User: The target is the uncharacterized protein sll1735 from Synechocystis sp.

Target sequence: MPNIVEIAVSDERFSTLVTAVTAANLVDVLQSPGPFTVFAPTDTAFAKLPPGTITTLVQNIPQLARILTYHVVAGKFTQADLCRLSTVDSVEGSPIAIDCTEGFEVKNATVIIPDIEADNGIIHVIDNVILMG

Starting minibinder: EDYYIEIEVIAEGLSALNELPELSADADGNGIFIWVSYRDSKGRFTYLAMVEVEVPDPSEMEEELLSVEEISEGVYRINIRVFRKR

Predicted structure:
Amino acid sequence: MPNIVEIAVSDERFSTLVTAVTAANLVDVLQSPGPFTVFAPTDTAFAKLPPGTITTLVQNIPQLARILTYHVVAGKFTQADLCRLSTVDSVEGSPIAIDCTEGFEVKNATVIIPDIEADNGIIHVIDNVILMG
Amino acid sequence: EDYYIEIEVIAEGLSALNELPELSADADGNGIFIWVSYRDSKGRFTYLAMVEVEVPDPSEMEEELLSVEEISEGVYRINIRVFRKR
């Protein structure tokens, strides 16, 4: 079973995410045993950000790393697990609001593919980048 | 005595703004990152702009939306004040 990074690297939809994780020096962390739950934005999700956002963030690695770690939760949380909660704490430290009343939403994003199992956790694919605050 | 600056941000929106944008900010090192967003028709935040600005004592700063003006189709001039918490 591939780990979270191997899944992301092998899928064309996560090209921007892989680039960002690599730039922030988070590859080794996300390959560790965890377990982790990752809310993974697609390239389409990244394209919804204001023009120039990614360019600015790769010039400020601490901020990029905070945003990326906001997408990571320590522990293995399925859709069923998350939908029992109103929030879940990110590795960054800020809470992520969960709303399952009409589908499966995390903060400002809809989970479009839930429960992708990895060797070291779970990936939930989202349609927007989520941000602290 | 009081610190403040005013920032002009030019943002491109995907749709007409029906409500005023909202601001959120993150302090990091010698600066702050200000995110400009608005709530779309489904009640979700949509991000219009992000600006990084250096300020003294970033953790003591607040931000305030001063104005939003559509200067051409889908393009907005957004004025923001950054000031020290009271």

All structures and outcomes here are computed predictions, not measurements.

Assess whether S24K, D28N and V53L together damage predicted binding.

Advisor: They don't; predicted binding improves, and this variant becomes the parent sequence. The starting binder has no reliable placement on the target. Now its Asn28, on strand 2, rests against target Pro62 and Gln63 and hydrogen-bonds to the latter. Binder Lys24 sits near the target's like-charged Lys107, and Leu53 makes no lasting contact. Asn28 seems the likeliest contributor, though it isn't tested alone.

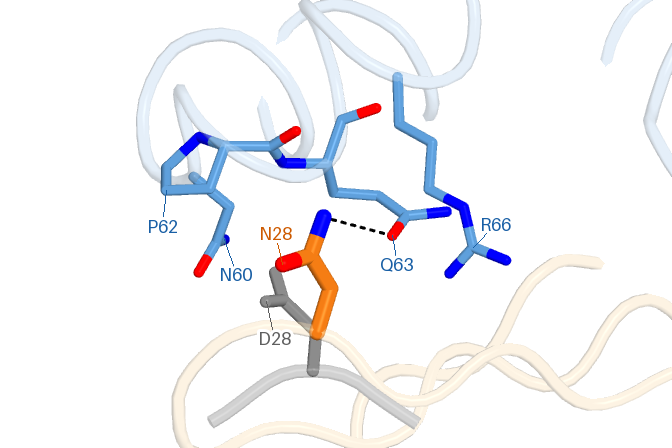
D28N beside target Asn60, Pro62, Gln63 and Arg66, with the old side chain gray, the new one orange and target residues blue. Only one of the repeated predictions is pictured each time, with dashes for its possible hydrogen bonds; the discussion ignores those that don't recur across predictions.

User: If the E52T variant were made, would its modelled grip loosen?

Advisor: No, its modelled grip would tighten slightly, so the edit is kept. On binder strand 4, Glu52 grazes target Thr56 and Asn60, while Thr52 grazes only Thr56. These contacts don't explain the gain.

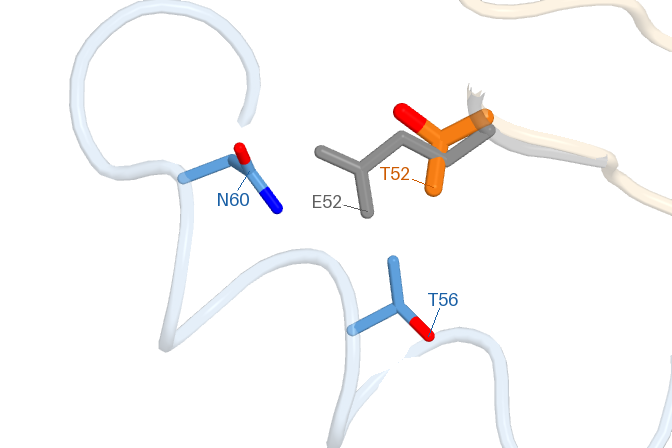
E52T with target Thr56 and Asn60.

User: What does N28E do to predicted affinity?

Advisor: Nothing meaningful; predicted affinity holds steady, and the parent sequence stays. Glu28 still lies against target Pro62 and Gln63, but trades asparagine's hydrogen bonds to them for a backbone bond to Asn60. The binder shifts, moving its Phe33 from target Asn60 to Thr53 and Leu57, which may compensate.

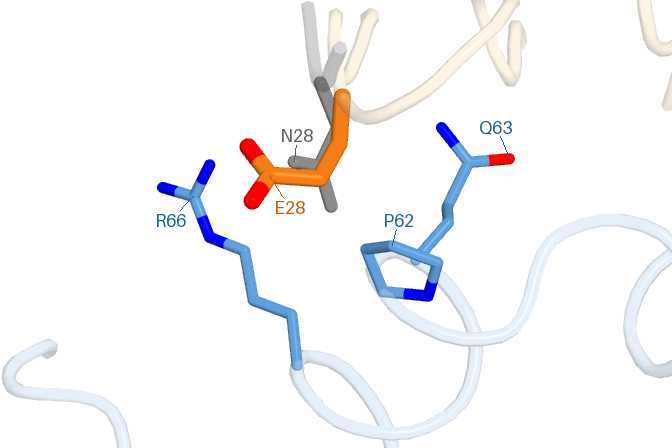
N28E with target Pro62, Gln63 and Arg66.

User: In your opinion, do D26L, N28F and F33K push expected affinity up or down?

Advisor: Far down, in the prediction, so they are dropped. In the parent sequence, Asp26 forms a salt bridge with target Arg66, Asp26 and Asn28 hydrogen-bond to target Gln63, and Phe33 leans on target Asn60 and Gln63. The variant has no dependable pose. Losing polar partners for this target helix is a plausible cause, but no single edit can be blamed.

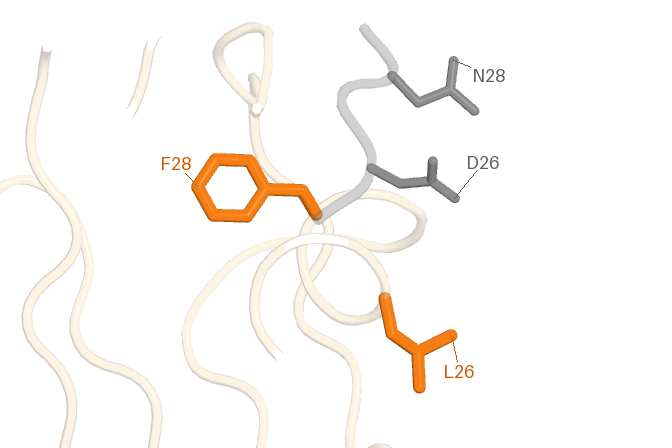
N28F and D26L, with the old binder laid onto the new pose and no target residue near enough to draw.

User: Assess whether N28E, V51L and R77A harm computed binding.

Advisor: They do; computed binding suffers, and the parent sequence stands. The pose becomes uncertain, although neither binder Val51 nor Arg77 has a steady target contact to lose. Since N28E alone is tolerated, the other edits or the combination may act indirectly, perhaps through the binder's fold.

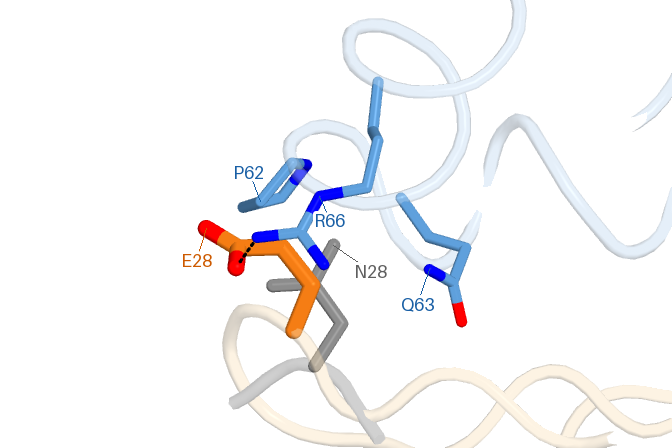
N28E near target Pro62, Gln63 and Arg66.

User: Would a variant with K24D, N28E and F45R be expected to lose grip?

Advisor: No, its expected grip stays about the same, and it isn't adopted. Asp24 removes the like-charge pairing with target Lys107 but loses the hydrogen bond to Gly133. Binder Glu28 exchanges its predecessor's hydrogen bonds for a salt bridge with target Arg66. Arg45 only skims target Asn108, where Phe45 packs. Gains and losses may cancel.

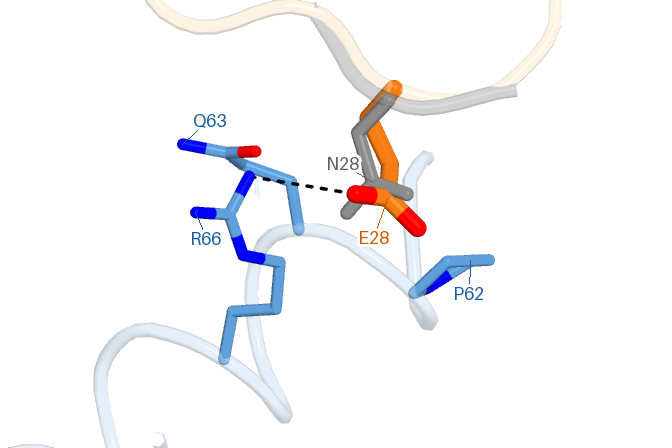
N28E alongside target Pro62, Gln63 and Arg66.

User: What do F33H, A49I and M50F do to modelled affinity?

Advisor: They lower modelled affinity sharply and are discarded. In the parent sequence, Met50 lies across target Thr53, Thr56 and Leu57, Phe33 meets Asn60 and Gln63, and Ala49 brushes target Pro50. The variant cannot be placed reliably. A rigid ring may fit that helix less well than flexible methionine, though either accompanying edit could be responsible.

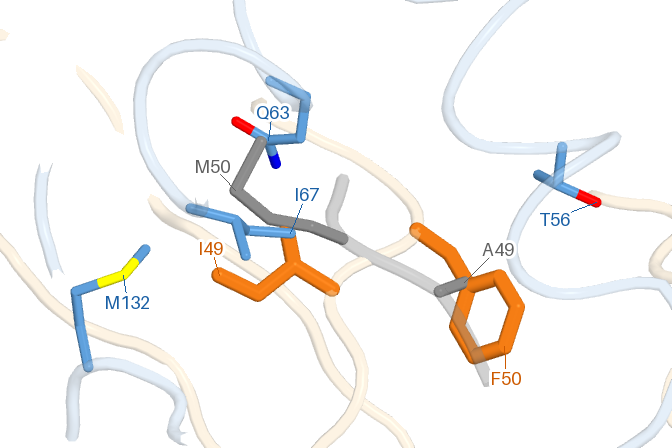
M50F and A49I, with the old binder laid onto the new pose, and target Thr56, Gln63, Ile67 and Met132.

User: Does N28H move predicted affinity up or down?

Advisor: Down, by prediction, so Asn28 stays. Its packing and hydrogen bonds with target Pro62 and Gln63 give way to an uncertain pose. Histidine can hydrogen-bond too, but its ring probably suits this spot less well than an amide or flexible glutamate.

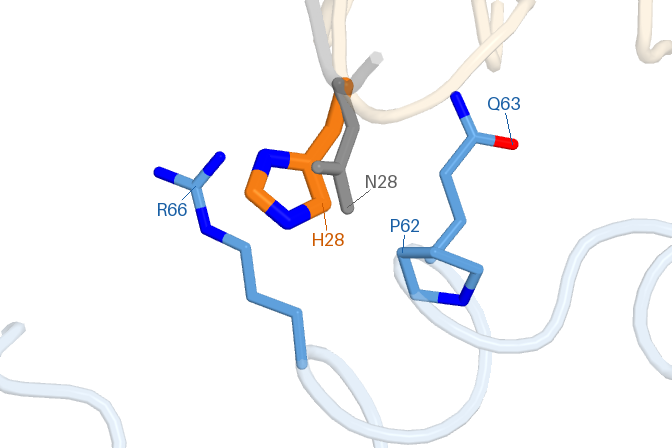
N28H with target Pro62, Gln63 and Arg66.

User: Assess whether K24D with L48M damages modelled binding.

Advisor: It does; modelled binding suffers, and neither edit is kept. Binder Lys24 normally hydrogen-bonds to target Gly133, and Leu48 grazes target Pro50, but the variant finds no convincing pose. K24D is tolerated in an earlier combination, so L48M or this particular pairing may be the trouble.

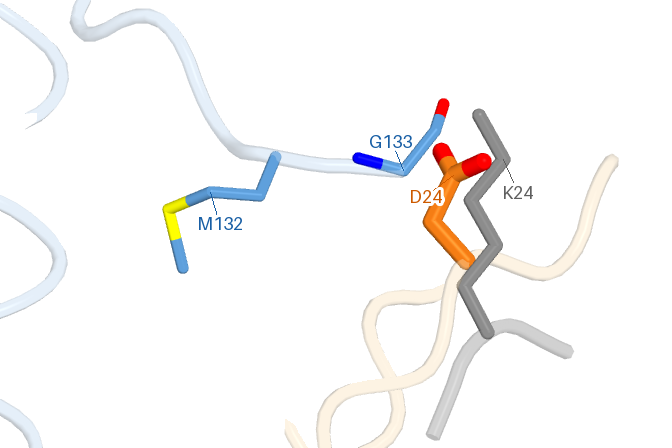
K24D with target Met132 and Gly133.

User: If G13S, G31N and Y47P were made, would the computed grip loosen?

Advisor: No, the computed grip would tighten, making this the parent sequence. Pro47 keeps tyrosine's contact with target Pro50 but gives up Leu131. Binder Asn31 brushes target Asn60, and Ser13, in a loop, has no steady contact. Elsewhere, binder Lys42 gains a salt bridge with target Glu105, and Arg44 settles against target Asn108. Proline may reshape strand 4 to allow this, but its role isn't isolated.

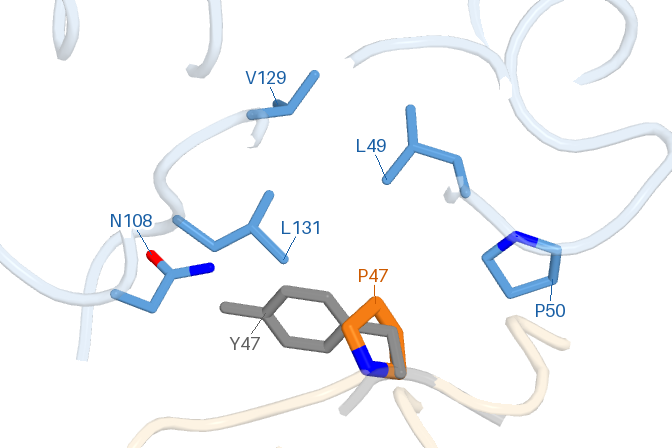
Y47P with target Leu49, Pro50, Asn108, Val129 and Leu131.

User: What does N28S do to expected affinity?

Advisor: It lowers expected affinity greatly, so the parent sequence is unchanged. Asn28 nestles against target Pro62 and Gln63 and hydrogen-bonds to Gln63; with serine, no reliable pose remains. Serine is polar but probably too short to do the same job.

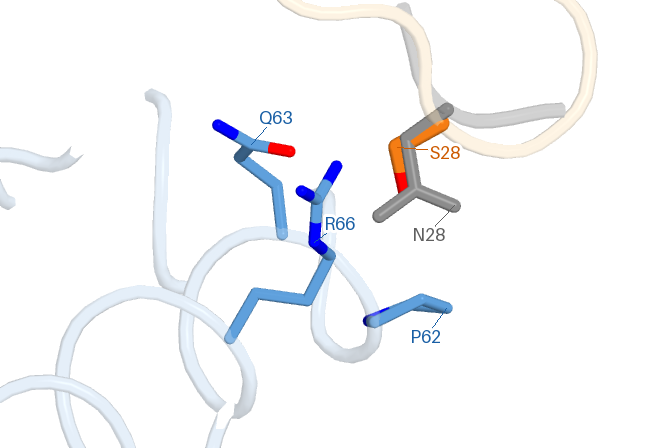
N28S with target Pro62, Gln63 and Arg66.

User: Which way do K24S, N28D and T46V push computed affinity?

Advisor: Computed affinity goes far down, and none is retained. The first two edits restore starting residues, removing the side chains that bond to target Gly133 and Gln63, and the placement is again uncertain. Binder Thr46 has no steady contact. Given the sensitivity of position 28, N28D is a reasonable suspect.

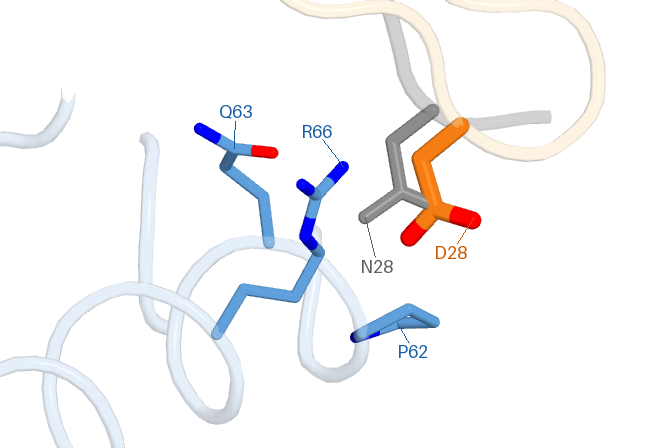
N28D with target Pro62, Gln63 and Arg66.

User: Assess whether P21I and D26Q hurt predicted binding.

Advisor: They don't; predicted binding improves, and both join the parent sequence. Like aspartate, Gln26 hydrogen-bonds to target Gln63, but it also lies against Met132 and bonds to its backbone. Binder Arg44 loses its packing with target Asn108. Loop position 21 has no lasting contact either way, so glutamine's longer reach and donor group seem the likelier explanation.

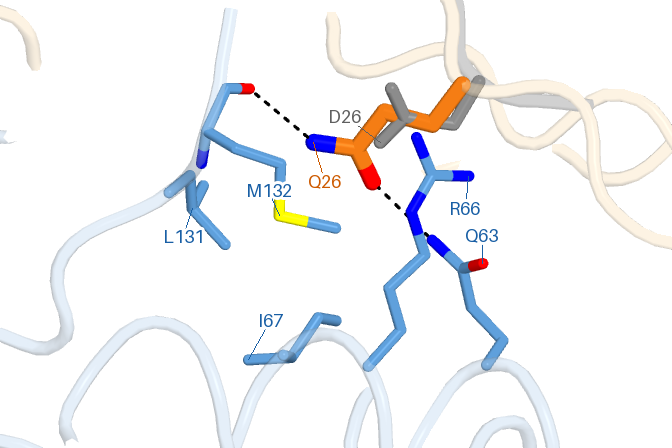
D26Q with target Gln63, Arg66, Ile67, Leu131 and Met132.

User: Would a variant carrying I10E and T52H lose grip in the prediction?

Advisor: No, its predicted grip would tighten slightly, and it becomes the parent sequence. Binder His52 rests against target Thr56, which Thr52 only grazes, so the larger side chain may fill a gap. Binder position 10 has no steady contact before or after.

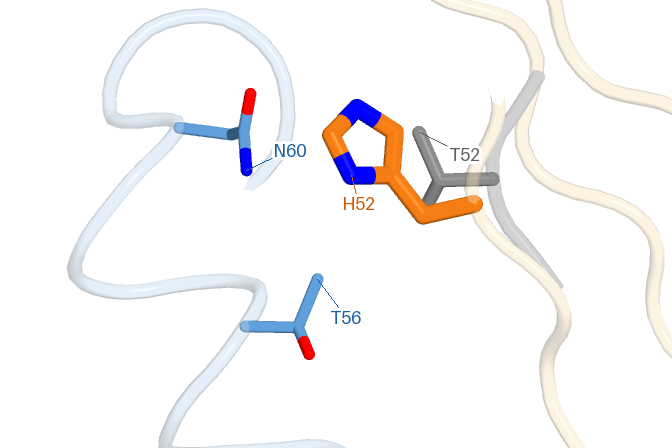
T52H with target Thr56 and Asn60.

User: What do K24D, A27E and A49Q do to modelled affinity?

Advisor: Nothing meaningful; modelled affinity holds, as does the parent sequence. Asp24 loses lysine's contacts with target Gly133 and Lys107. Glu27 keeps the backbone hydrogen bond to target Arg66, and binder Gln49 remains marginal near target Pro50. Binder Phe45 gains packing with target Asn108 and Leu131, perhaps offset by Arg39 approaching target Lys107 and Arg44 losing its bond to target Thr110.

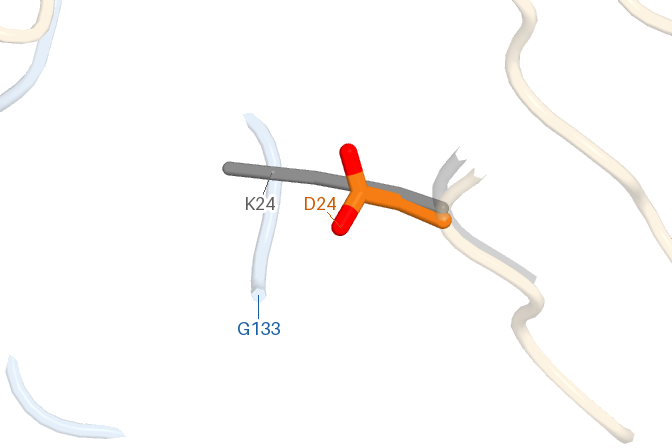
K24D with target Gly133.

User: Do L17K, E19T and F45Q send predicted affinity up or down?

Advisor: Neither direction, it seems from the prediction, so they aren't carried forward. Binder loop positions 17 and 19 still lack steady contacts, and Gln45, like Phe45, only skims target Asn108, now also brushing Gly133. Binder Phe33 gains contact with target Thr56, while Trp35 leaves target Leu49 and Asn28 loses its bond to target Pro62, with little apparent net effect.

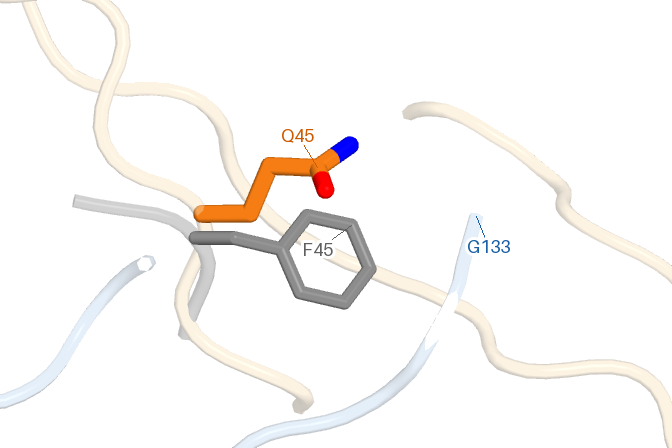
F45Q with target Gly133.

User: Which design fares best overall?

Advisor: The variant that adds I10E and T52H to the accumulated edits, which is predicted to bind far better than the start, with a confident interface.

Its sequence: EDYYIEIEVEAESLSALNELIELKAQANGNNIFIWVSYRDSKGRFTPLAMVHLEVPDPSEMEEELLSVEEISEGVYRINIRVFRKR

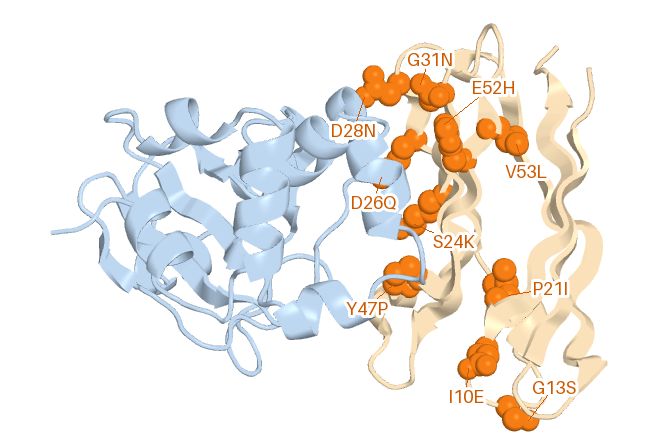
The final complex, with the target pale blue, the binder pale orange and side chains that differ from the start as orange spheres.

User: What does this target want from a binder?

Advisor: The predictions favor amides on strand 2: Asn28 against target Pro62 and Gln63, and Gln26 bridging Gln63 and Met132. Between them, binder position 27 bonds to target Arg66 through the backbone. Lys24 reaches target Gly133, though it is sometimes replaceable.

They also favor hydrophobic and ring side chains alongside: Phe33 on target Asn60 and Gln63, Trp35 on target Leu49, Thr53 and Leu131, Pro47 on target Pro50, Met50 on target Thr53, Thr56 and Leu57, and His52 on Thr56. Binder Arg44 supplies positive charge for target Glu105 and Asp127. These roles rest on modelled contacts and grouped edits.

The clearest things to avoid are serine and histidine at binder position 28, where glutamate is tolerated alone and aspartate is suspect. The predictions also disfavor the combination of hydrophobic residues at 26 and 28 with lysine at 33, and that of bulkier residues at 49 and 50 with histidine at 33.